User: How does a helical minibinder grip a surface where arginines and lysines are interspersed with polar groups and small greasy patches, when every polar group it buries must give up water? The target is bacterial large ribosomal subunit protein uL24.

Target sequence: MHIKTDDIVVVISGSHKGKSGKVLQILKSKERAIVEGLNMVKRHQKQSDPNDPQSGGIIEREASLHISNLMEESRYNARQAK

Starting binder, 90 residues: SLEAALEAFENLSNEELDALQQKFYELTYELAKRGEPSDAMYAMTDAFEAWVNGEISAEEFKAILMEIHRRGDKLVGGYTIEEFVELLLQ

This is the structural model for those sequences.
Amino acid sequence: MHIKTDDIVVVISGSHKGKSGKVLQILKSKERAIVEGLNMVKRHQKQSDPNDPQSGGIIEREASLHISNLMEESRYNARQAK
Amino acid sequence: SLEAALEAFENLSNEELDALQQKFYELTYELAKRGEPSDAMYAMTDAFEAWVNGEISAEEFKAILMEIHRRGDKLVGGYTIEEFVELLLQ
Repeated sequence: MHIKTDDIVVVISGSHKGKSGKVLQILKSKERAIVEGLNMVKRHQKQSDPNDPQSGGIIEREASLHISNLMEESRYNARQAK
Repeated sequence: SLEAALEAFENLSNEELDALQQKFYELTYELAKRGEPSDAMYAMTDAFEAWVNGEISAEEFKAILMEIHRRGDKLVGGYTIEEFVELLLQ
């Protein structure tokens, strides 16, 4: 897989199949990626600064996806055109 | 047992693990409606995320959760980590 940060990718398998987004981060140690707008979760985060309410609460963000389930958009479109 | 259930997580496919993340956070979100999450709940959540993202090993993840369980720490509203894992895997 040659996906990198800022690539547009399409999910090719699983519950998110057919959805697309921009790669925000590559997690090389587990071959996973964070893709903008995909696999959204609501994480409870403990307030780390008692004077900063934004340091805690419910944080909505993308959970990682395995790179094997992703394909770079231009490559995906080329396969669909065949 | 909790240990056996945690070993099942190691055998999940990549697609199953992606889906497990959704179930995990949805369950913690629903449970937090019942009361304020404890330090144990935050620690479990941090460990799960670190494990899924490759920051800690499966052995480290299991050790963290087993310690929470051994201490008898509750997550929220009296829920145990064993009950949480059972709900997560159903």

Model: It has to balance packing against polar pairing, position by position. All structures and outcomes here are computed, not measured.

User: The first round swaps binder Asp18 to Leu on helix 2. Aspartate forms a salt bridge with target Arg32, hydrogen-bonds to Asn69 and rests against Leu65. Is the variant predicted to bind more tightly than the start?

Model: Yes, it is predicted to, and it becomes the current lead. Leucine keeps only the contact with target Leu65, while binder Gln21 gains hydrogen bonds to target Arg32 and Asn39. A nonpolar side chain is probably cheaper to bury beside Leu65.

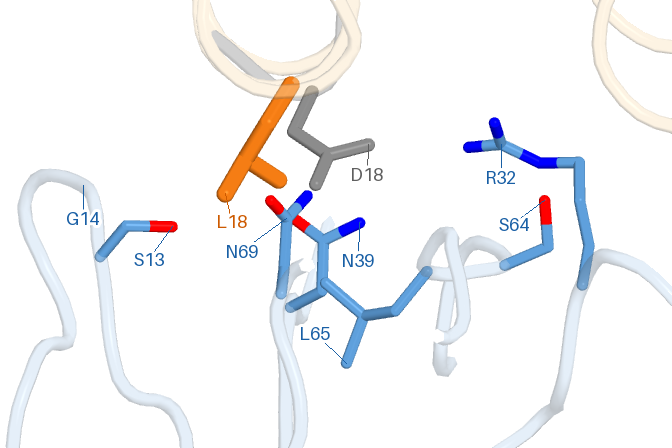
Asp18 to Leu near target Arg32, Leu65 and Asn69, with the old side chain gray, the new one orange and target residues blue. These views use one predicted model apiece and draw its polar contacts as dashes; the description keeps to bonds found in a majority of the models.

User: Consider Gln21 to Tyr, Asp39 to Trp and Val52 to Asp. Gln21 hydrogen-bonds to target Arg32, Asn39 and the Ser64 backbone. On helix 3, Asp39 pairs with target Lys46, and Val52's backbone bonds to target Arg32. Do these swaps raise, lower or preserve binding?

Model: They lower predicted binding sharply, leaving no reliable pose. Tyrosine may not fit glutamine's polar niche, but any of the three could be responsible.

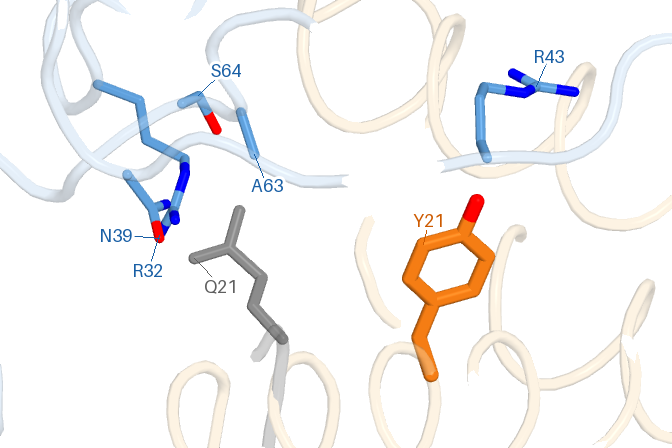
Gln21 to Tyr, overlaid on the earlier pose, near target Arg32, Asn39 and Ser64.

User: How would you describe the impact of Gln21 to Leu with Tyr25 to Leu? Gln21 makes those same bonds, and Tyr25, one turn along, lies against target Val41 and Arg43.

Model: Strongly negative, by prediction, and the binder cannot be placed with confidence. Leucine offers neither glutamine's amide nor tyrosine's broad ring, and either loss might matter.

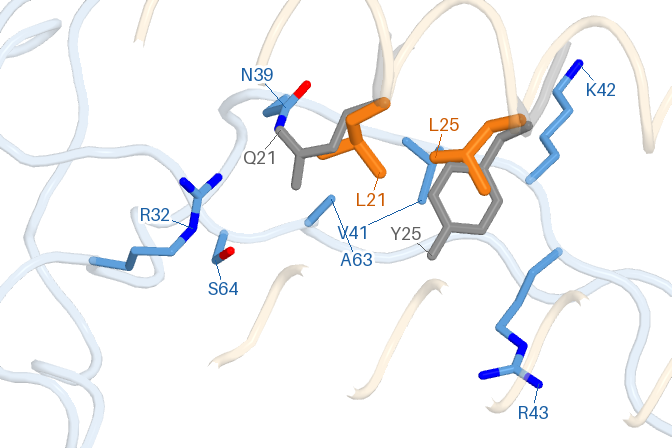
Gln21 to Leu and Tyr25 to Leu, overlaid on the earlier pose, near target Asn39, Val41 and Arg43.

User: Is the interaction likely to be reinforced by Gln21 to Thr, Asp39 to Ala and Glu49 to Asp? Gln21 has its hydrogen bonds, Asp39 pairs with target Lys46, and Glu49 on helix 3 bridges target Arg43 and Arg61.

Model: No, it is predicted to be undermined. Asp49 keeps both bridges, but Thr21 only grazes target Val41 and Ala63, and Ala39 has no lasting partner. The lost polar contacts plausibly contribute.

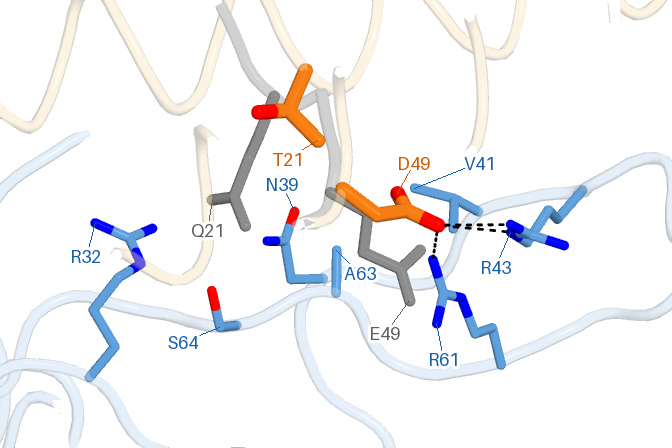
Gln21 to Thr and Glu49 to Asp near target Asn39, Arg43 and Arg61.

User: With Asp39 to Asn alone, at the salt bridge with target Lys46, is the variant expected to bind more tightly than the current lead?

Model: No, predicted binding is essentially unchanged, so Asp39 stays. Asparagine hydrogen-bonds to the same lysine, suggesting that a neutral polar partner suffices.

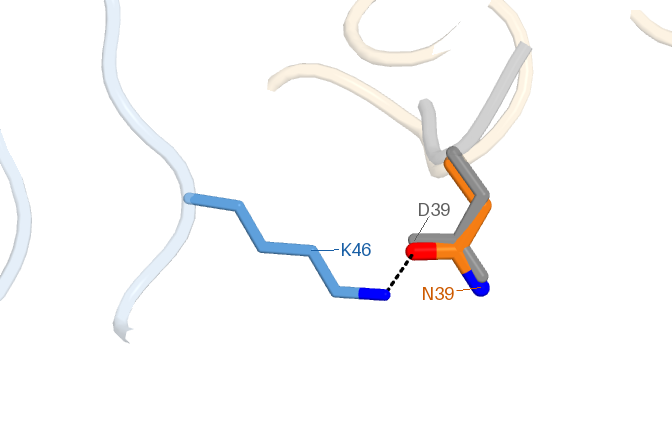
Asp39 to Asn beside target Lys46.

User: Consider Tyr29 to Met, Tyr42 to Phe and Glu49 to Trp. Tyr29 on helix 2 touches target Lys42 and Ile58, Tyr42 on helix 3 lies along target His44, Gln45 and Lys46, and Glu49 holds the arginine pair. What happens to binding?

Model: It falls steeply in the prediction, with no dependable pose. Putting a bulky neutral ring in place of the acid between arginines looks costly, though no swap is isolated.

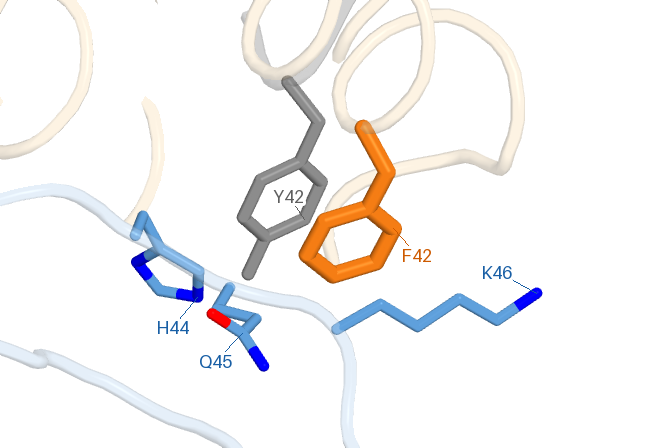
Tyr42 to Phe beside target His44, Gln45 and Lys46.

User: What is the impact of Tyr25 to Met alone, where the ring covers target Val41 and Arg43?

Model: Strongly negative, the prediction says. This swap alone leaves no trustworthy pose, so a flexible hydrophobic chain apparently cannot replace the flat ring. Losing that ring could also explain the earlier double-leucine result.

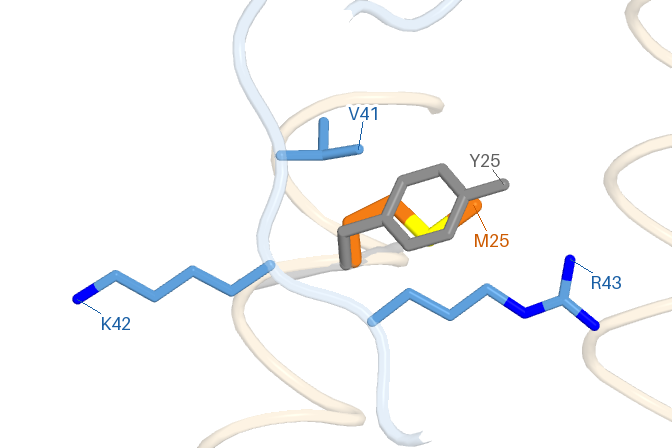
Tyr25 to Met near target Val41, Lys42 and Arg43.

User: Would Ala8 to Glu with Tyr29 to Asp reinforce the interaction? Ala8 on helix 1 has no stable target contact, while Tyr29 leans on target Lys42 and Ile58.

Model: Yes, reinforcement is predicted, and both swaps enter the current lead. Asp29 gives up target Ile58, stays against Lys42 and hydrogen-bonds to His44, while Glu8 finds no partner. Added negative charge may suit this basic surface, but the two contributions cannot be separated.

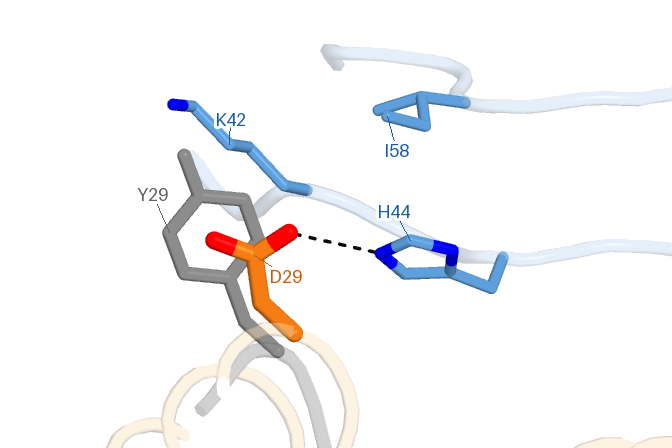
Tyr29 to Asp near target Lys42, His44 and Ile58.

User: Is a variant with Glu15 to Val, Gly54 to Glu and Glu82 to Arg predicted to bind more tightly? Glu15 on helix 2 touches target Gly14 and bonds to its backbone. Gly54 in a loop and Glu82 on helix 5 make no persistent target contact.

Model: Yes, modelled binding is tighter, and all three carry forward. Glu54 rests on target Ser29 and hydrogen-bonds to it, Val15 skims target Ser13, Gly14 and Asn69, and Arg82 remains unengaged. The new loop contact may help, as may burying less charge at position 15.

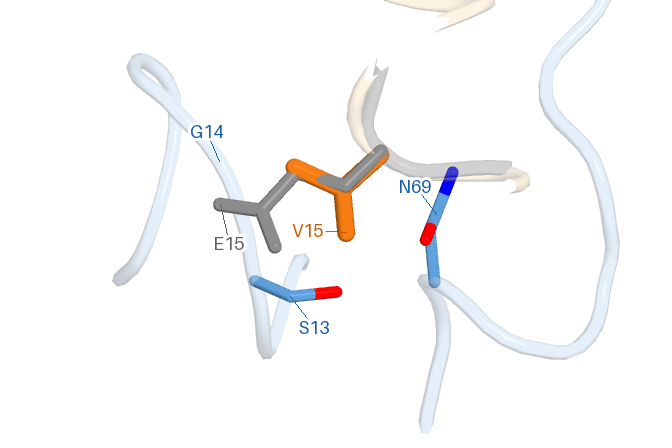
Glu15 to Val near target Ser13, Gly14 and Asn69.

User: Consider Glu49 to Asp with Val52 to Leu. Glu49 bridges target Arg43 and Arg61, and Val52's backbone bonds to target Arg32. Is binding raised, lowered or preserved?

Model: Greatly lowered, as computed. Asp49 keeps the bridges, but Leu52's backbone bonds to target Ser64 instead. Binder Thr45 loses target Arg43, and binder Asn53 loses target Leu27. A shorter acid, a larger neighbor or both may shift helix 3.

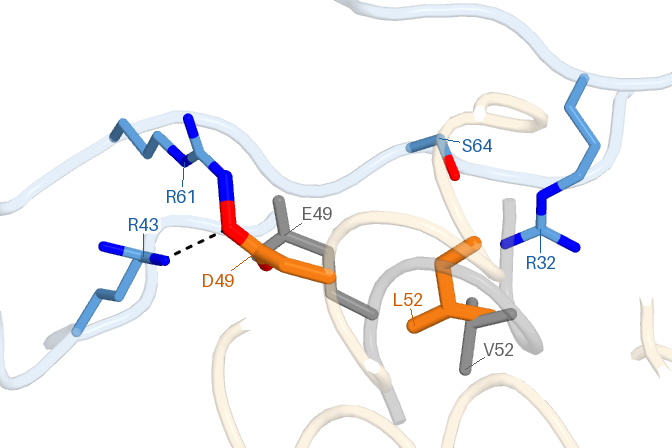
Glu49 to Asp and Val52 to Leu near target Arg32, Arg43, Arg61 and Ser64.

User: How would you describe Val52 to Tyr alone, at that backbone bond to target Arg32?

Model: Negative for predicted binding. Tyrosine keeps the bond and adds packing against the arginine, which loses its hydrogen bond to binder Gln21. Together with the leucine variant, this hints that bulk is unwelcome here.

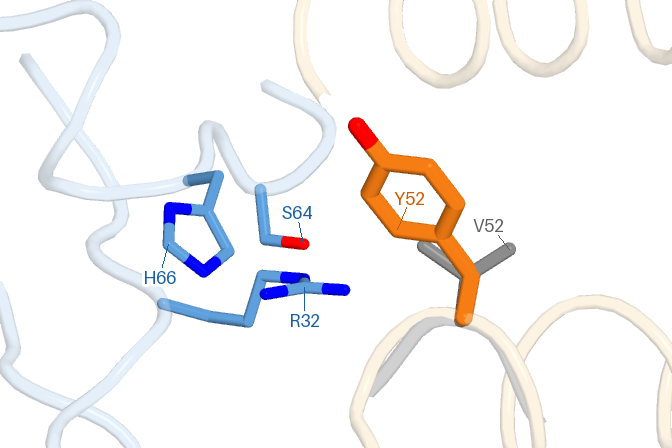
Val52 to Tyr near target Arg32, Ser64 and His66.

User: Is Ala32 to Thr likely to reinforce the interaction? This helix 2 alanine sits against target His44.

Model: No, it is predicted to be left as is, and Ala32 stays. Threonine touches the same histidine, apparently adding little. Binder Gln21 again loses its bond to target Arg32, so that loss alone probably does not explain the previous round.

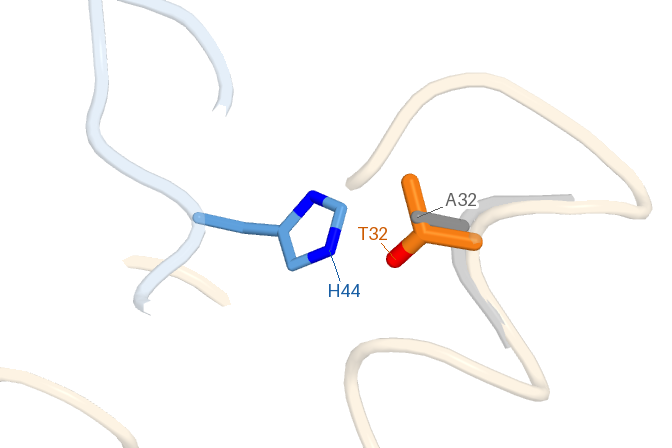
Ala32 to Thr beside target His44.

User: Leu17 on helix 2 only brushes target Arg32. Is the Leu17 to Tyr variant expected to bind more tightly than the current lead?

Model: No, predicted binding is much weaker. Tyrosine makes no sustained target contact, and the small interface changes do not explain so large a drop. It might disturb the binder's own packing.

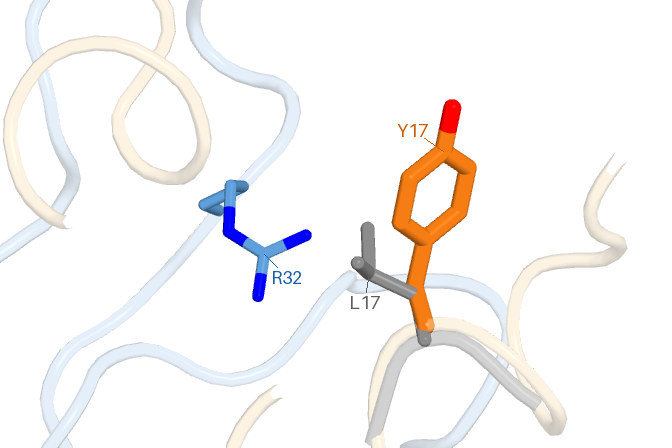
Leu17 to Tyr near target Arg32.

User: Consider Asn53 to Gly at the end of helix 3, where asparagine rests on target Leu27 and hydrogen-bonds to Ser64. Does it raise, lower or preserve binding?

Model: It lowers computed binding greatly. Glycine loses that bond and scarcely reaches the leucine, while neighboring contacts rearrange. The side chain probably anchors this end, and glycine may also loosen the helix.

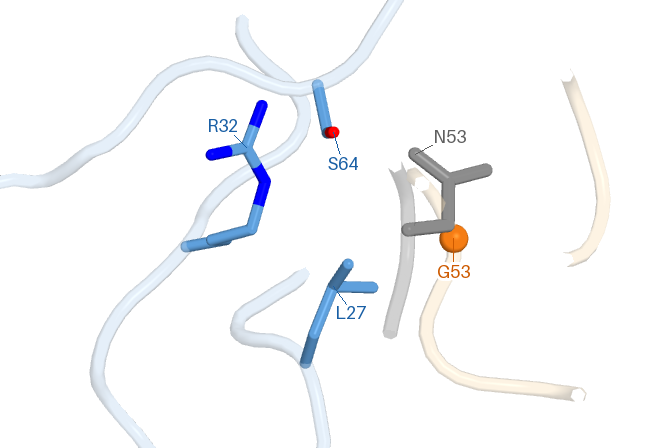
Asn53 to Gly near target Leu27, Arg32 and Ser64.

User: What is the impact of Asn14 to Tyr, Tyr42 to Thr and Asn53 to Thr? Asn14 on helix 2 bonds to target His66, Ser68 and, through its backbone, Asn69. Tyr42 covers target His44 through Lys46, and Asn53 meets target Leu27 and Ser64.

Model: Severely negative in the prediction, with no convincing pose. Three separate contact patches change at once, so the cause is unresolved.

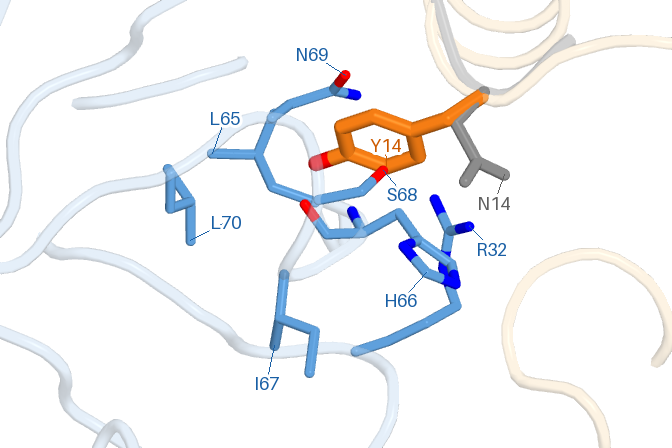
Asn14 to Tyr, overlaid on the earlier pose, near target His66, Ser68 and Asn69.

User: Would Thr28 to His, Met41 to Phe and Asn53 to Asp reinforce the interaction? Thr28 on helix 2 just reaches target His44, Met41 on helix 3 has no regular target partner, and Asn53 contacts target Leu27 and Ser64.

Model: Yes, it is expected to be stronger, and all three join the current lead. His28 lies against target His44 and bonds to its backbone, Asp53 keeps asparagine's contacts, and Phe41 stays off the target. Binder Tyr25 trades packing on target Arg43 for a hydrogen bond to Arg61. Histidine's longer reach is a plausible contributor, though credit belongs to the set.

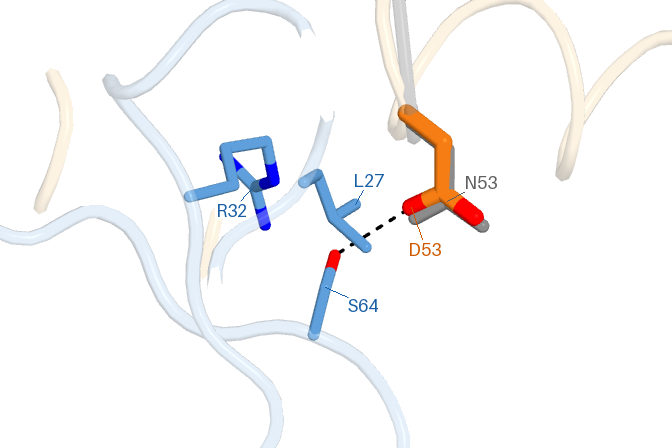
Asn53 to Asp near target Leu27, Arg32 and Ser64.

User: Are Gln21 to His, Tyr25 to Met and Ala32 to Gln predicted to give tighter binding? Gln21 now bonds to target Asn39 and the Ser64 backbone, Tyr25 meets target Val41 and Arg61, and Ala32 touches target His44.

Model: No, modelled binding is far weaker, and the pose is uncertain. Methionine at 25 was already damaging alone and may be enough to explain this.

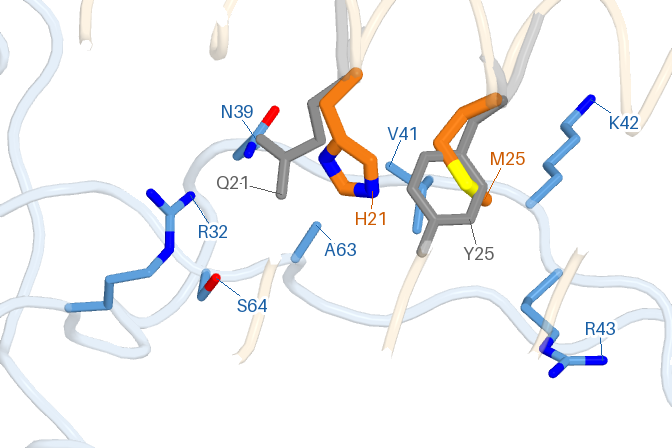
Gln21 to His and Tyr25 to Met, overlaid on the earlier pose, near target Asn39, Val41 and Ser64.

User: Consider Asn14 to Asp, where asparagine bonds to target His66, Ser68 and Asn69. Is binding raised, lowered or preserved?

Model: Lowered, by prediction. Aspartate retains those bonds and adds packing against target Ser68, so the contacts do not explain it. Partly burying a charge may cost more than burying an amide.

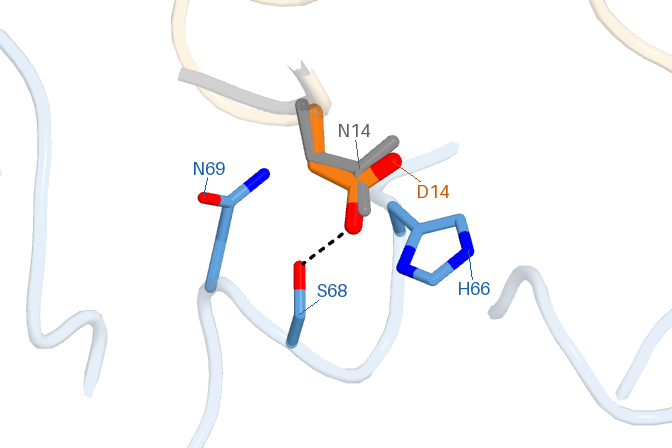
Asn14 to Asp near target His66, Ser68 and Asn69.

User: Which design comes out best, and what does this target want from a binder?

Model: The best carries Ala8 to Glu, Glu15 to Val, Asp18 to Leu, Thr28 to His, Tyr29 to Asp, Met41 to Phe, Asn53 to Asp, Gly54 to Glu and Glu82 to Arg. It is predicted to bind far better than the start, with a confidently modelled interface.

Final sequence: SLEAALEEFENLSNVELLALQQKFYELHDELAKRGEPSDAFYAMTDAFEAWVDEEISAEEFKAILMEIHRRGDKLVGGYTIREFVELLLQ

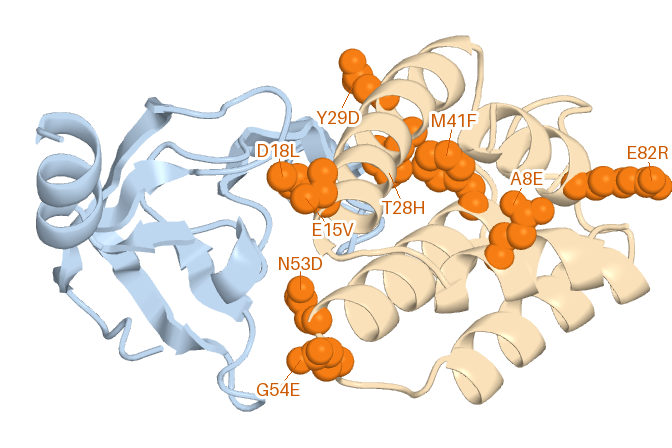
The whole final complex, with the target pale blue, the binder pale orange and side chains that differ from the start as orange spheres.

On helix 2, the predictions favor a neutral amide at 14 for target His66 and Ser68, leucine at 18 against target Leu65, and tyrosine at 25 over target Val41. Glutamine at 21, serving target Asn39 and Ser64, also looks worth keeping, although it never changes alone. His28 and Asp29 engage target His44, each favored as part of a group of swaps.

On helix 3, the favored design sets Tyr42 along target Gln45 and Lys46, Asp46 against target Arg43, and Glu49 between target Arg43 and Arg61. Aspartate or asparagine serves at 39 for target Lys46, and at 53 for target Leu27 and Ser64. Binder Glu54 extends the interface to target Ser29.

The predictions argue against methionine at 25, glycine at 53, an acid at 14, tyrosine at 17 and extra bulk at 52. Even on this basic target, acids are favored only in particular places, and a nonpolar contact can be worth more than a salt bridge.